Let's begin with the surface the binder covers. Our target is an ASCH domain-containing protein from Desulfovibrionaceae, and the site consists mostly of loops, with a few helical residues alongside. Aspartates and glutamates are plentiful here, interspersed with leucines, isoleucines, a tyrosine and an arginine.

Here is the target: MEIKALSVRQPFASQIVIGEKTIEWRSKPFNWRGPLVICASKSAIIELDNGKRLPVGVALGIVDVVGCRPMTRKDLVAACCEDYEDEMYGFAWELVSPREVVPVPVKGIVAPWPWRGPELTLCPGWHDRNVLDD

And here is the starting binder, an antibody Fv: VH: QVQLVQSGAEVKKPGASVKVSCKASGYTFTYYLINWVRQAPGQGLEWMGWINIELGKTNYAQKVQGRVTMTADTSTSTAYMDLRSLRSDDTAVYYCARARNHRSYPSFAVWGQGTTVTVSS VL: DIVMTQTPLSLSVTPGQPASISCKSSQSLLDRWGNNLFYWYLQKPGQPPQLLIYKVSKRKSGVPDRFSGSGSGTDFTLKISRVEAEDVGIYYCMQALRRTFTFGQGTKVEIK

In silico complex, binder last:
């Protein structure tokens, strides 16, 4: 089974894999349906209140892509984009079944690509233990 | 290290305006909110508003709505708070504070050193 | 607007003794995701405020375990199990519901 990967900037990458962000908002539609590896890009340094930083440059988890439709204002909360006020454009990629993995270093690109990295090891609660807990 | 450094003390007359700066370093400036909080002498903390740096969206406390403008310059990683039509009861220390742009983590974990603004005739 | 009411407003404590501060909100601080959006800050003399406790009971990194927060909904408590000289200052509670913010009046803690 083919697995795709996607590079996402923080905090959105972590939000996807812990289940807070269930809509990925993109300018282009996505025809793929199936497992998508979420990789945190290096573009954003996000420091949490406990002094820890969200991981970057790694694969963080897997979701399943189950739909793609035009973006609407009703999707802003699920996309973790509540402050956006402009006219809606682009597409809502519908994501389910978030599952965290033991982080694996990656070089990502902007567009989805076939996952050619190592087999990923599921690691429930990774963010809780390594980032969110003191 | 994450740091917020504010501009120096200001003395103003009633009816004037003041613009306080808050320079950020050590993090990705555009991915956080900057909040402004003031504290009058011997008084408690009063939230004034925030700016979402990436989108330029602002949210102001009702008490200062209409007199305050919050802005940011991403090229210098600096946030600004402009308070107009100053009155003597605007005399306070003005703080900037960083918060995550996330409904679950809105706490103010990083604060500037404060800027004293004195409004007197 | 949500009103945050702290009691007491001033507290004089013998070193090594416990202290307790109450904060009550005029409405529930529980959001639809199950989070209580409630926080404690300490402002030491001559310093900006610093975060002590986030989300009711979680200590910020570096905060000693003698500080503990509890409560839910509208009633919240900060306890200091053994007050030390470095704990002197003004304690503020804060609510953050709907990304608007209100502080309590502050509780000044002194050593007697």
């Amino acid at each position: 089974m083919e697995i795709k990967a996607l590079s996402v900037r923080q905090p959105f990458a972590s939000q996807i894999v812990i289940g807070e962000k269930t809509i990925e908002w993109r300018s282009k539609p996505f025809n793929w349906r199936g497992p998508l590896v979420i990789c945190a890009s290096k573009s954003a340094i996000i420091e949490l209140d406990n002094g820890k930083r969200l991981p970057v440059g790694v694969a963080l988890g897997i979701v399943d892509v189950v739909g793609c439709r035009p973006m609407t204002r009703k999707d802003l909360v699920a996309a973790c984009c509540e402050d956006y006020e402009d006219e809606m454009y682009g597409f809502a990629w519908e994501l389910v079944s978030p599952r965290e993995v033991v982080p694996v270093p990656v070089k990502g690109i902007v567009a989805p690509w076939p996952w050619r990295g190592p087999e990923l090891t599921l690691c429930p609660g990774w963010h809780d233990r390594n980032v969110l807990d003191d | 290290q994450v740091q917020l450094v504010q501009s120096g003390a200001e003395v103003k007359k009633p009816g004037a305006s003041v613009k306080v700066s808050c320079k950020a370093s050590g993090y990705t400036f555009t991915y956080y909110l900057i909040n402004w909080v003031r504290q009058a002498p011997g008084q408690g903390l009063e939230w004034m508003g925030w700016i979402n740096i990436e989108l330029g969206k602002t949210n102001y406390a009702q008490k200062v709505q209409g007199r305050v403008t919050m802005t940011a310059d991403t090229s210098t990683s600096t946030a600004y708070m402009d308070l107009r039509s100053l009155r003597s009861d605007d005399t306070a220390v003005y703080y900037c504070a960083r918060a995550r742009n996330h409904r679950s983590y809105p706490s103010f974990a990083v604060w500037g050193q404060g800027t004293t603004v004195t409004v007197s005739s | 607007d949500i009103v945050m009411t702290q009691t007491p407003l001033s507290l004089s404590v013998t070193p090594g003794q416990p202290a307790s501060i109450s904060c009550k909100s005029s409405q529930s601080l529980l959001d639809r995701w199950g989070n209580n959006l409630f926080y404690w800050y300490l402002q030491k003399p001559g310093q900006p405020p610093q975060l002590l406790i986030y989300k009711v009971s979680k200590r910020k990194s570096g905060v000693p375990d003698r500080f503990s927060g509890s409560g839910s909904g509208t009633d919240f408590t900060l306890k200091i199990s053994r007050v030390e000289a470095e704990d002197v200052g003004i304690y503020y509670c804060m609510q953050a519901l709907r990304r608007t913010f209100t502080f309590g009046q502050g509780t000044k803690v002194e050593i007697k």

Numbering runs sequentially along each chain, without an antibody scheme. Every structure and binding outcome here is a computed prediction, not a measurement. We compare each mutant with the best design so far, which we call the parent.

## Mutant 1: serine to tyrosine

We start in CDR-H3 with heavy-chain S107Y, replacing a serine that hydrogen-bonds to the target's Asp49. The mutant is predicted to bind more weakly, so we keep the parent. The model cannot place it reliably, but a bulky ring may not fit where the small hydroxyl reaches the carboxylate.

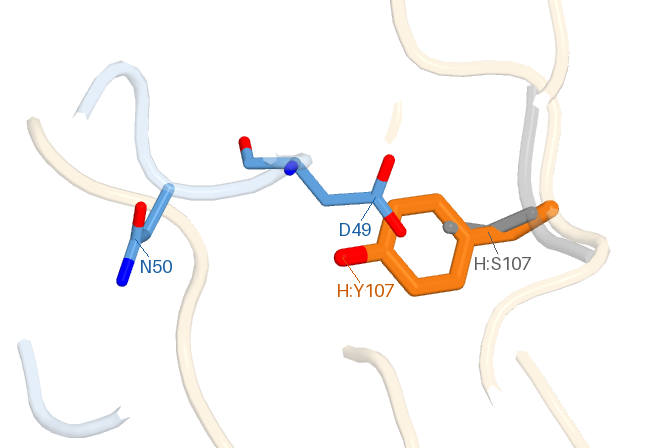
Heavy-chain S107Y is overlaid on the parent's pose, with the old side chain gray, the new one orange, and target Asp49 and Asn50 blue. These views use one predicted model apiece and draw its polar contacts as dashes; only those that persist from model to model count as bonds in the text.

## Mutant 2: two aspartate partners

Next come light-chain Y54H and R99Y. Framework Tyr54 hydrogen-bonds to target Asp134, while Arg99 in CDR-L3 forms a salt bridge with target Asp83. Predicted affinity is far lower, and we keep neither. No dependable pose emerges. Disturbing two partners of acidic residues is a plausible cause, though we cannot divide the blame.

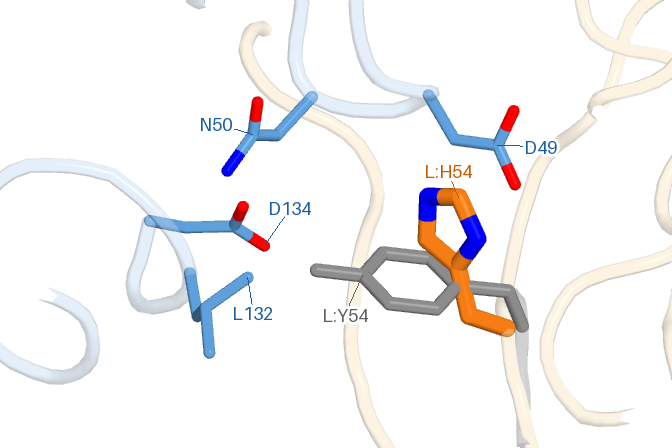
Light-chain Y54H is overlaid on the parent's pose near target Asp49, Asn50 and Asp134.

## Mutant 3: a ring and a glycine

Now take heavy-chain L55Y and R98G. Leu55 in CDR-H2 rests against target Asp83 and Tyr84, and Arg98 in CDR-H3 only grazes target Glu47. This pair is predicted to bind much worse and is dropped. Its placement is uncertain. Glycine might loosen the base of CDR-H3, but this mutant cannot separate the two effects.

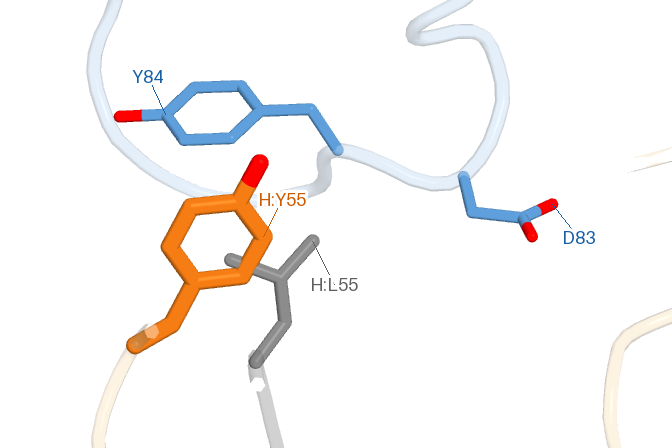
Heavy-chain L55Y appears beside target Asp83 and Tyr84.

## Mutant 4: one replacement in each chain

Heavy-chain L55F replaces that same leucine beside target Asp83 and Tyr84. With it comes light-chain S61D in CDR-L2, where the serine brushes target Asn50 and Asp134. The predicted effect is large and positive, and this becomes the parent.

Phe55 adds target Cys81 to the leucine's contacts, and Asp61 settles against target Asn50. Broader packing at either position may explain the gain, even though heavy-chain Lys57 loses its salt bridge to target Glu85.

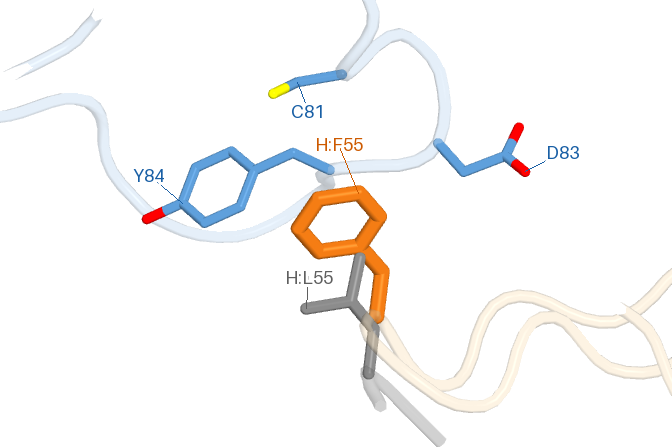
Heavy-chain L55F is shown with target Cys81, Asp83 and Tyr84.

## Mutant 5: branched side chains

Consider heavy-chain Y31I and A109V. Tyr31 in CDR-H1 lies against target Arg9, Pro11, Ala44 and Ile46, hydrogen-bonding to the arginine. Ala109 in CDR-H3 contacts target Asp49. The mutant is predicted to bind far more weakly, so the parent stays. Val109 still meets Asp49, whereas Ile31 retains only Ile46. That suggests the missing tyrosine matters, although the valine could contribute.

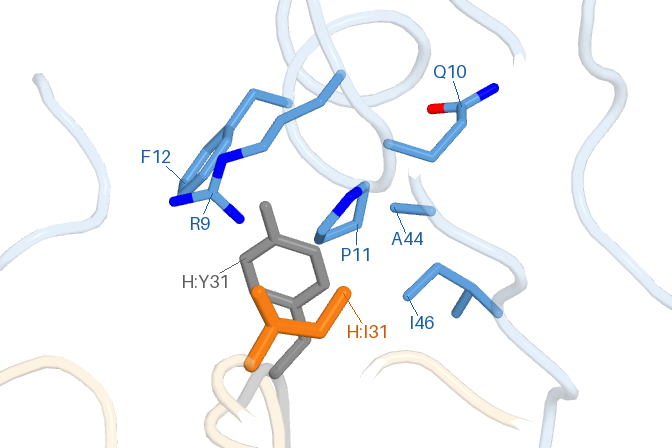
Heavy-chain Y31I sits among target residues including Arg9, Pro11, Ala44 and Ile46.

## Mutant 6: one larger, one smaller

Here we have heavy-chain T28Y and F55A. Thr28 in CDR-H1 hydrogen-bonds to the backbone of target Ile45, and Phe55 covers target Cys81, Asp83 and Tyr84. Predicted affinity is much lower, and both are set aside.

Tyr28 leans on Ile45 without those hydrogen bonds, and Ala55 no longer reaches Cys81. Either loss could matter, and polar contacts gained elsewhere apparently do not compensate.

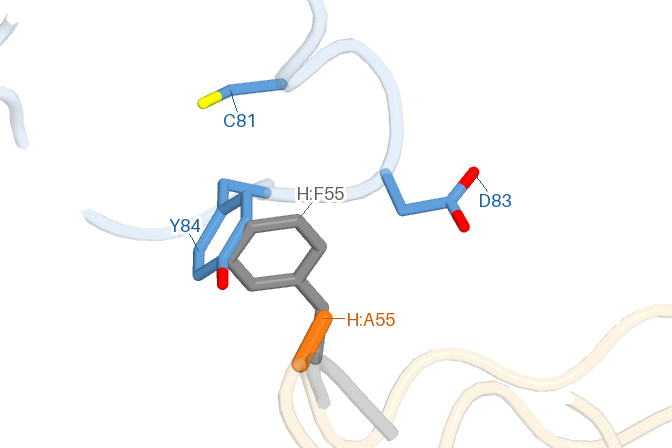
Heavy-chain F55A faces target Cys81, Asp83 and Tyr84.

## Mutant 7: moving a positive charge

What about heavy-chain N101R with light-chain K58Y? Asn101 in CDR-H3 has only a glancing contact with target Asp83, as does Lys58 in CDR-L2 with target Asp134. The predicted effect is strongly negative, and we retain the parent. With such faint original contacts and no trustworthy new pose, the cause remains unclear.

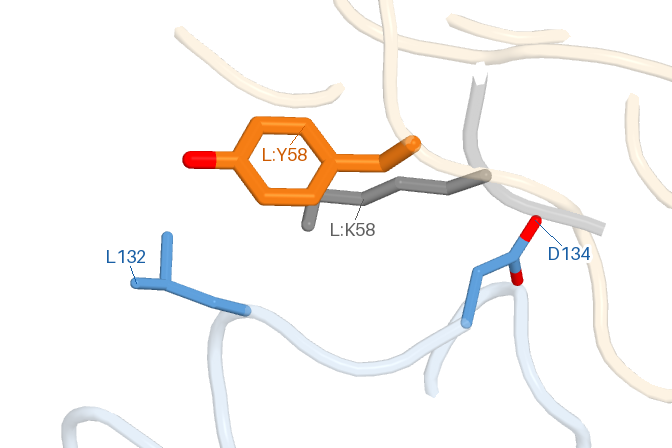
Light-chain K58Y is drawn with target Leu132 and Asp134.

## Mutant 8: arginine to asparagine

Heavy-chain R100N replaces a CDR-H3 arginine that rests on target Leu48. This mutant is predicted to bind more tightly, and we carry it forward.

Asn100 keeps the Leu48 contact and adds hydrogen bonds to target Asp49 and the backbone of Glu47. Heavy-chain Tyr105 also gains packing against target Leu48 and Leu132, while some CDR-H1 and CDR-H2 contacts lapse. The short amide probably fits this loop better, so even beside acidic residues, hydrogen-bond geometry may count for more than charge.

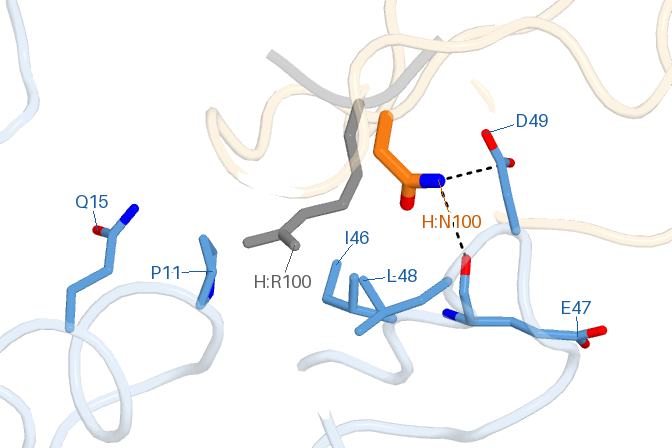
Heavy-chain R100N is seen with target residues including Glu47, Leu48 and Asp49.

## Mutant 9: arginine to alanine

Light-chain R99A comes next. In this parent, the arginine forms salt bridges with target Glu82 and Asp83. Predicted affinity is far lower, so arginine stays. Alanine makes no lasting contact with the target. Because this replacement comes alone, we have good grounds to infer that the long, positive side chain matters here.

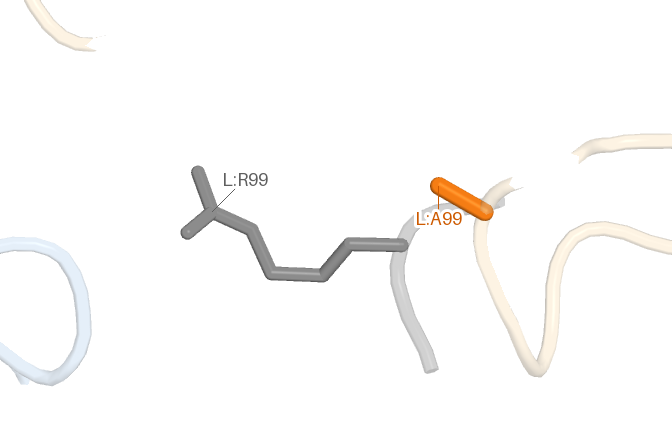
Light-chain R99A is shown with the parent overlaid on the new pose and no target residue near enough to draw.

## Mutant 10: glutamate and leucine

Now heavy-chain S104E accompanies light-chain K58L. Ser104 in CDR-H3 skims target Glu20, and Lys58 now hydrogen-bonds to the backbone of target Asp133. The pair is predicted to bind much worse, and neither is kept.

Glu104 finds no steady partner, while Leu58 loses the hydrogen bond and merely grazes target Asp134. Both replacements make the binder more negative near acidic residues, so either could be costly.

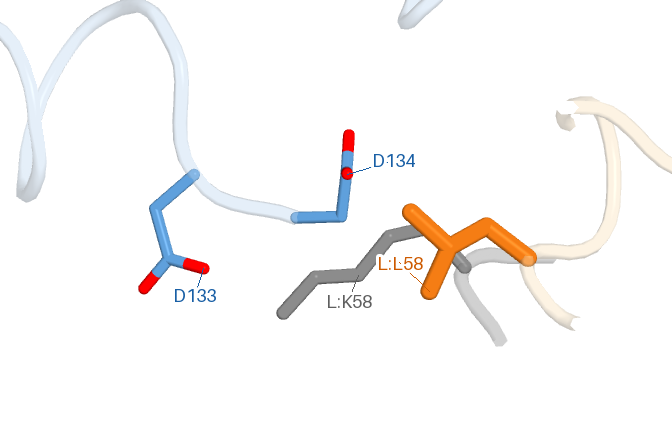
Light-chain K58L appears with target Asp133 and Asp134.

## Mutant 11: aspartate and tyrosine

We turn to heavy-chain T28D and H102Y. Thr28 has no consistent contact in this parent, and His102 in CDR-H3 just reaches target Pro11, Leu48 and Leu132. Predicted affinity is higher, and both pass into the parent.

Tyr102 packs against target Pro11, Gln15, Leu48 and Leu54, while Asp28 lightly touches target Ser43 and Ile45. The larger ring may fill the space better, but we cannot credit it alone.

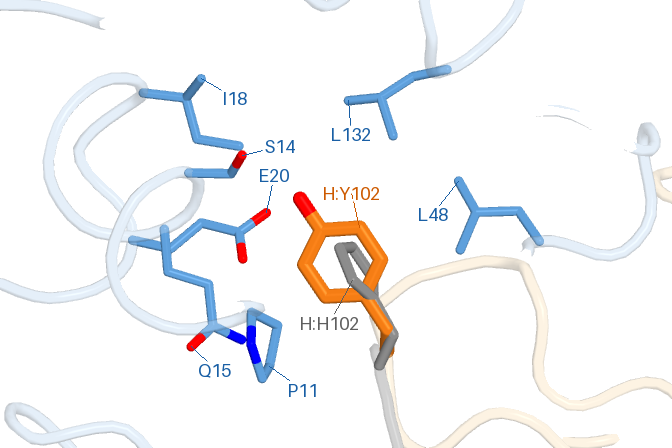
Heavy-chain H102Y lies among target residues including Pro11, Gln15 and Leu48.

## Mutant 12: arginine to phenylalanine

Heavy-chain R98F changes the arginine that only brushes target Glu47. The mutant is predicted to bind far more weakly, and we discard it. Phe98 has no stable target contact, and heavy-chain Asn100 loses its hydrogen bond to target Asp49. Arg98 may support the loop's shape or supply favorable charge, which would also fit the earlier mutant containing R98G.

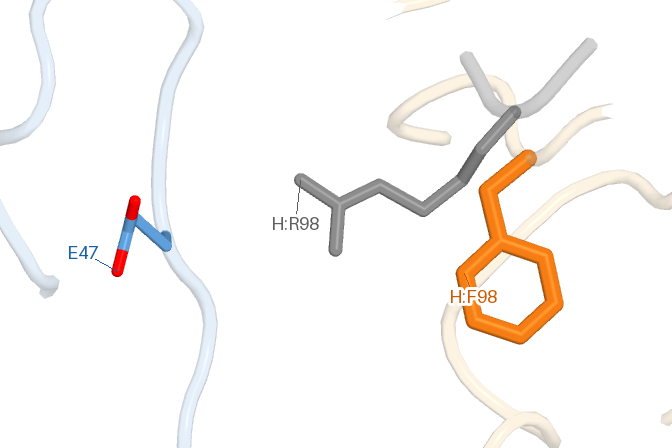
Heavy-chain R98F is shown beside target Glu47.

## Mutant 13: proline to leucine

Still in CDR-H3, heavy-chain P106L replaces a proline with no persistent target contact. The predicted effect is positive, giving us a new parent.

Leu106 hydrogen-bonds through its backbone to target Asp49. Heavy-chain Arg103 and light-chain Asn35 gain polar contacts with target Asp134, as heavy-chain Tyr105 does with target Asp133. Proline lacks an amide hydrogen and restricts the backbone, so the benefit may come mainly from removing it.

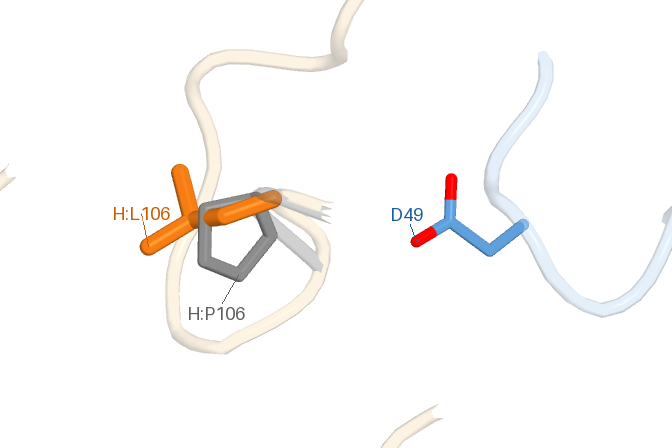
Heavy-chain P106L is drawn next to target Asp49.

## Mutant 14: adding a hydroxyl

Heavy-chain F55Y alters the ring lying against target Cys81, Asp83 and Tyr84. Predicted affinity is about the same, and phenylalanine stays. Tyrosine keeps the Asp83 and Tyr84 contacts, so reaching Cys81 seems dispensable. This tolerance also points toward R98G as the likelier problem in mutant 3, although that had a different parent.

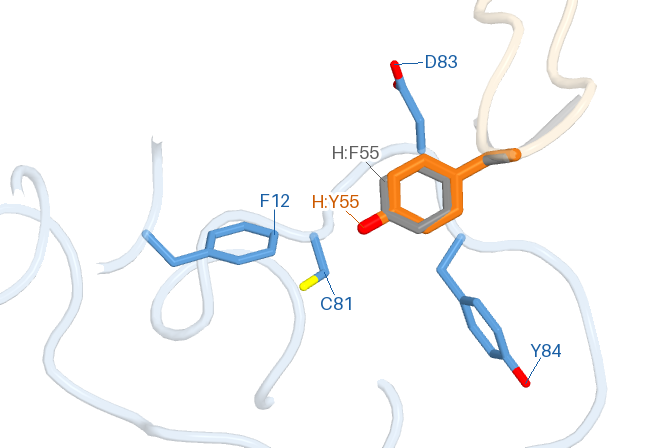
Heavy-chain F55Y appears alongside target Cys81, Asp83 and Tyr84.

## Mutant 15: two light-chain loops

Take light-chain W33R and K60N. Trp33 in CDR-L1 hydrogen-bonds to target Glu20, and Lys60 in CDR-L2 scarcely reaches target Asp49. The predicted effect is roughly neutral, leaving the parent in place.

Arg33 forms a salt bridge with Glu20, Asn60 remains marginal, and light-chain Asn35 loses its hydrogen bond to target Asp134. Gains and losses may simply cancel.

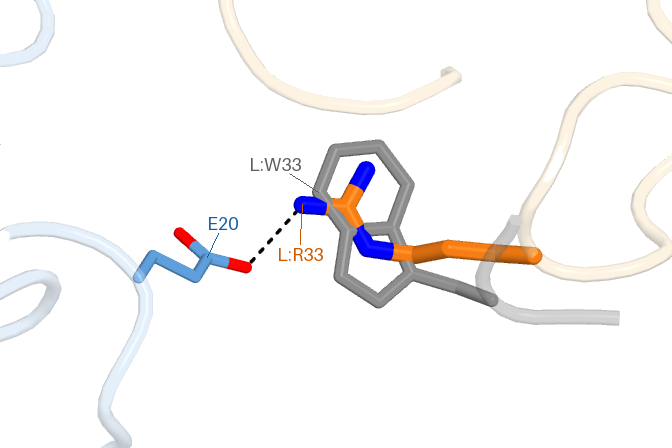
Light-chain W33R is shown with target Glu20.

## The design and its lessons

The best design overall is mutant 13, which is predicted to bind far more tightly than the start and has a confidently modelled interface. It carries heavy-chain T28D, L55F, R100N, H102Y and P106L, plus light-chain S61D.

Here is its sequence: VH: QVQLVQSGAEVKKPGASVKVSCKASGYDFTYYLINWVRQAPGQGLEWMGWINIEFGKTNYAQKVQGRVTMTADTSTSTAYMDLRSLRSDDTAVYYCARANNYRSYLSFAVWGQGTTVTVSS VL: DIVMTQTPLSLSVTPGQPASISCKSSQSLLDRWGNNLFYWYLQKPGQPPQLLIYKVSKRKDGVPDRFSGSGSGTDFTLKISRVEAEDVGIYYCMQALRRTFTFGQGTKVEIK

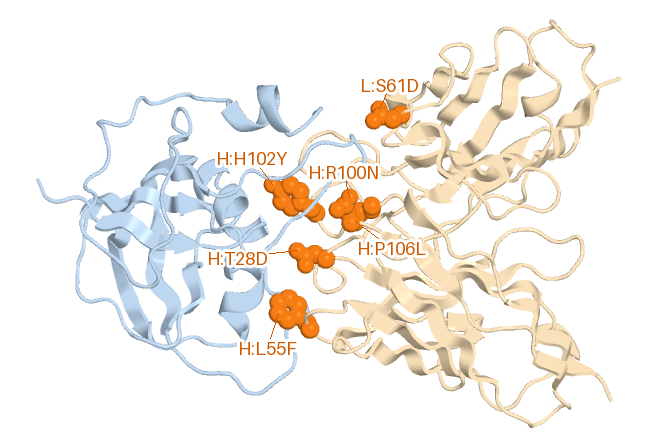
The whole complex shows the target in pale blue and the binder in pale orange, with orange spheres for side chains that differ from the start.

So what does this target want? The predictions favor positive charges and hydrogen-bond donors that reach its acidic loops. Light-chain Arg99 pairs with target Asp83, while light-chain Tyr54, Lys55 and Lys58 and heavy-chain Arg103 engage the target's Asp133 and Asp134 tail. Along target Glu47 to Asp49, they favor compact polar residues at heavy-chain 100 and 107, and apparently an available backbone amide at 106.

They also favor heavy-chain aromatics, though that evidence comes mostly from paired replacements: Tyr31 against target Arg9 and Ile46, phenylalanine or tyrosine at 55 against target Asp83 and Tyr84, and Tyr102 against target Gln15.

Finally, the predictions argue against shrinking those rings, putting a bulky residue at heavy-chain 107, stripping positive partners from the acidic patches, or treating heavy-chain Arg98 as expendable just because it hardly touches the target.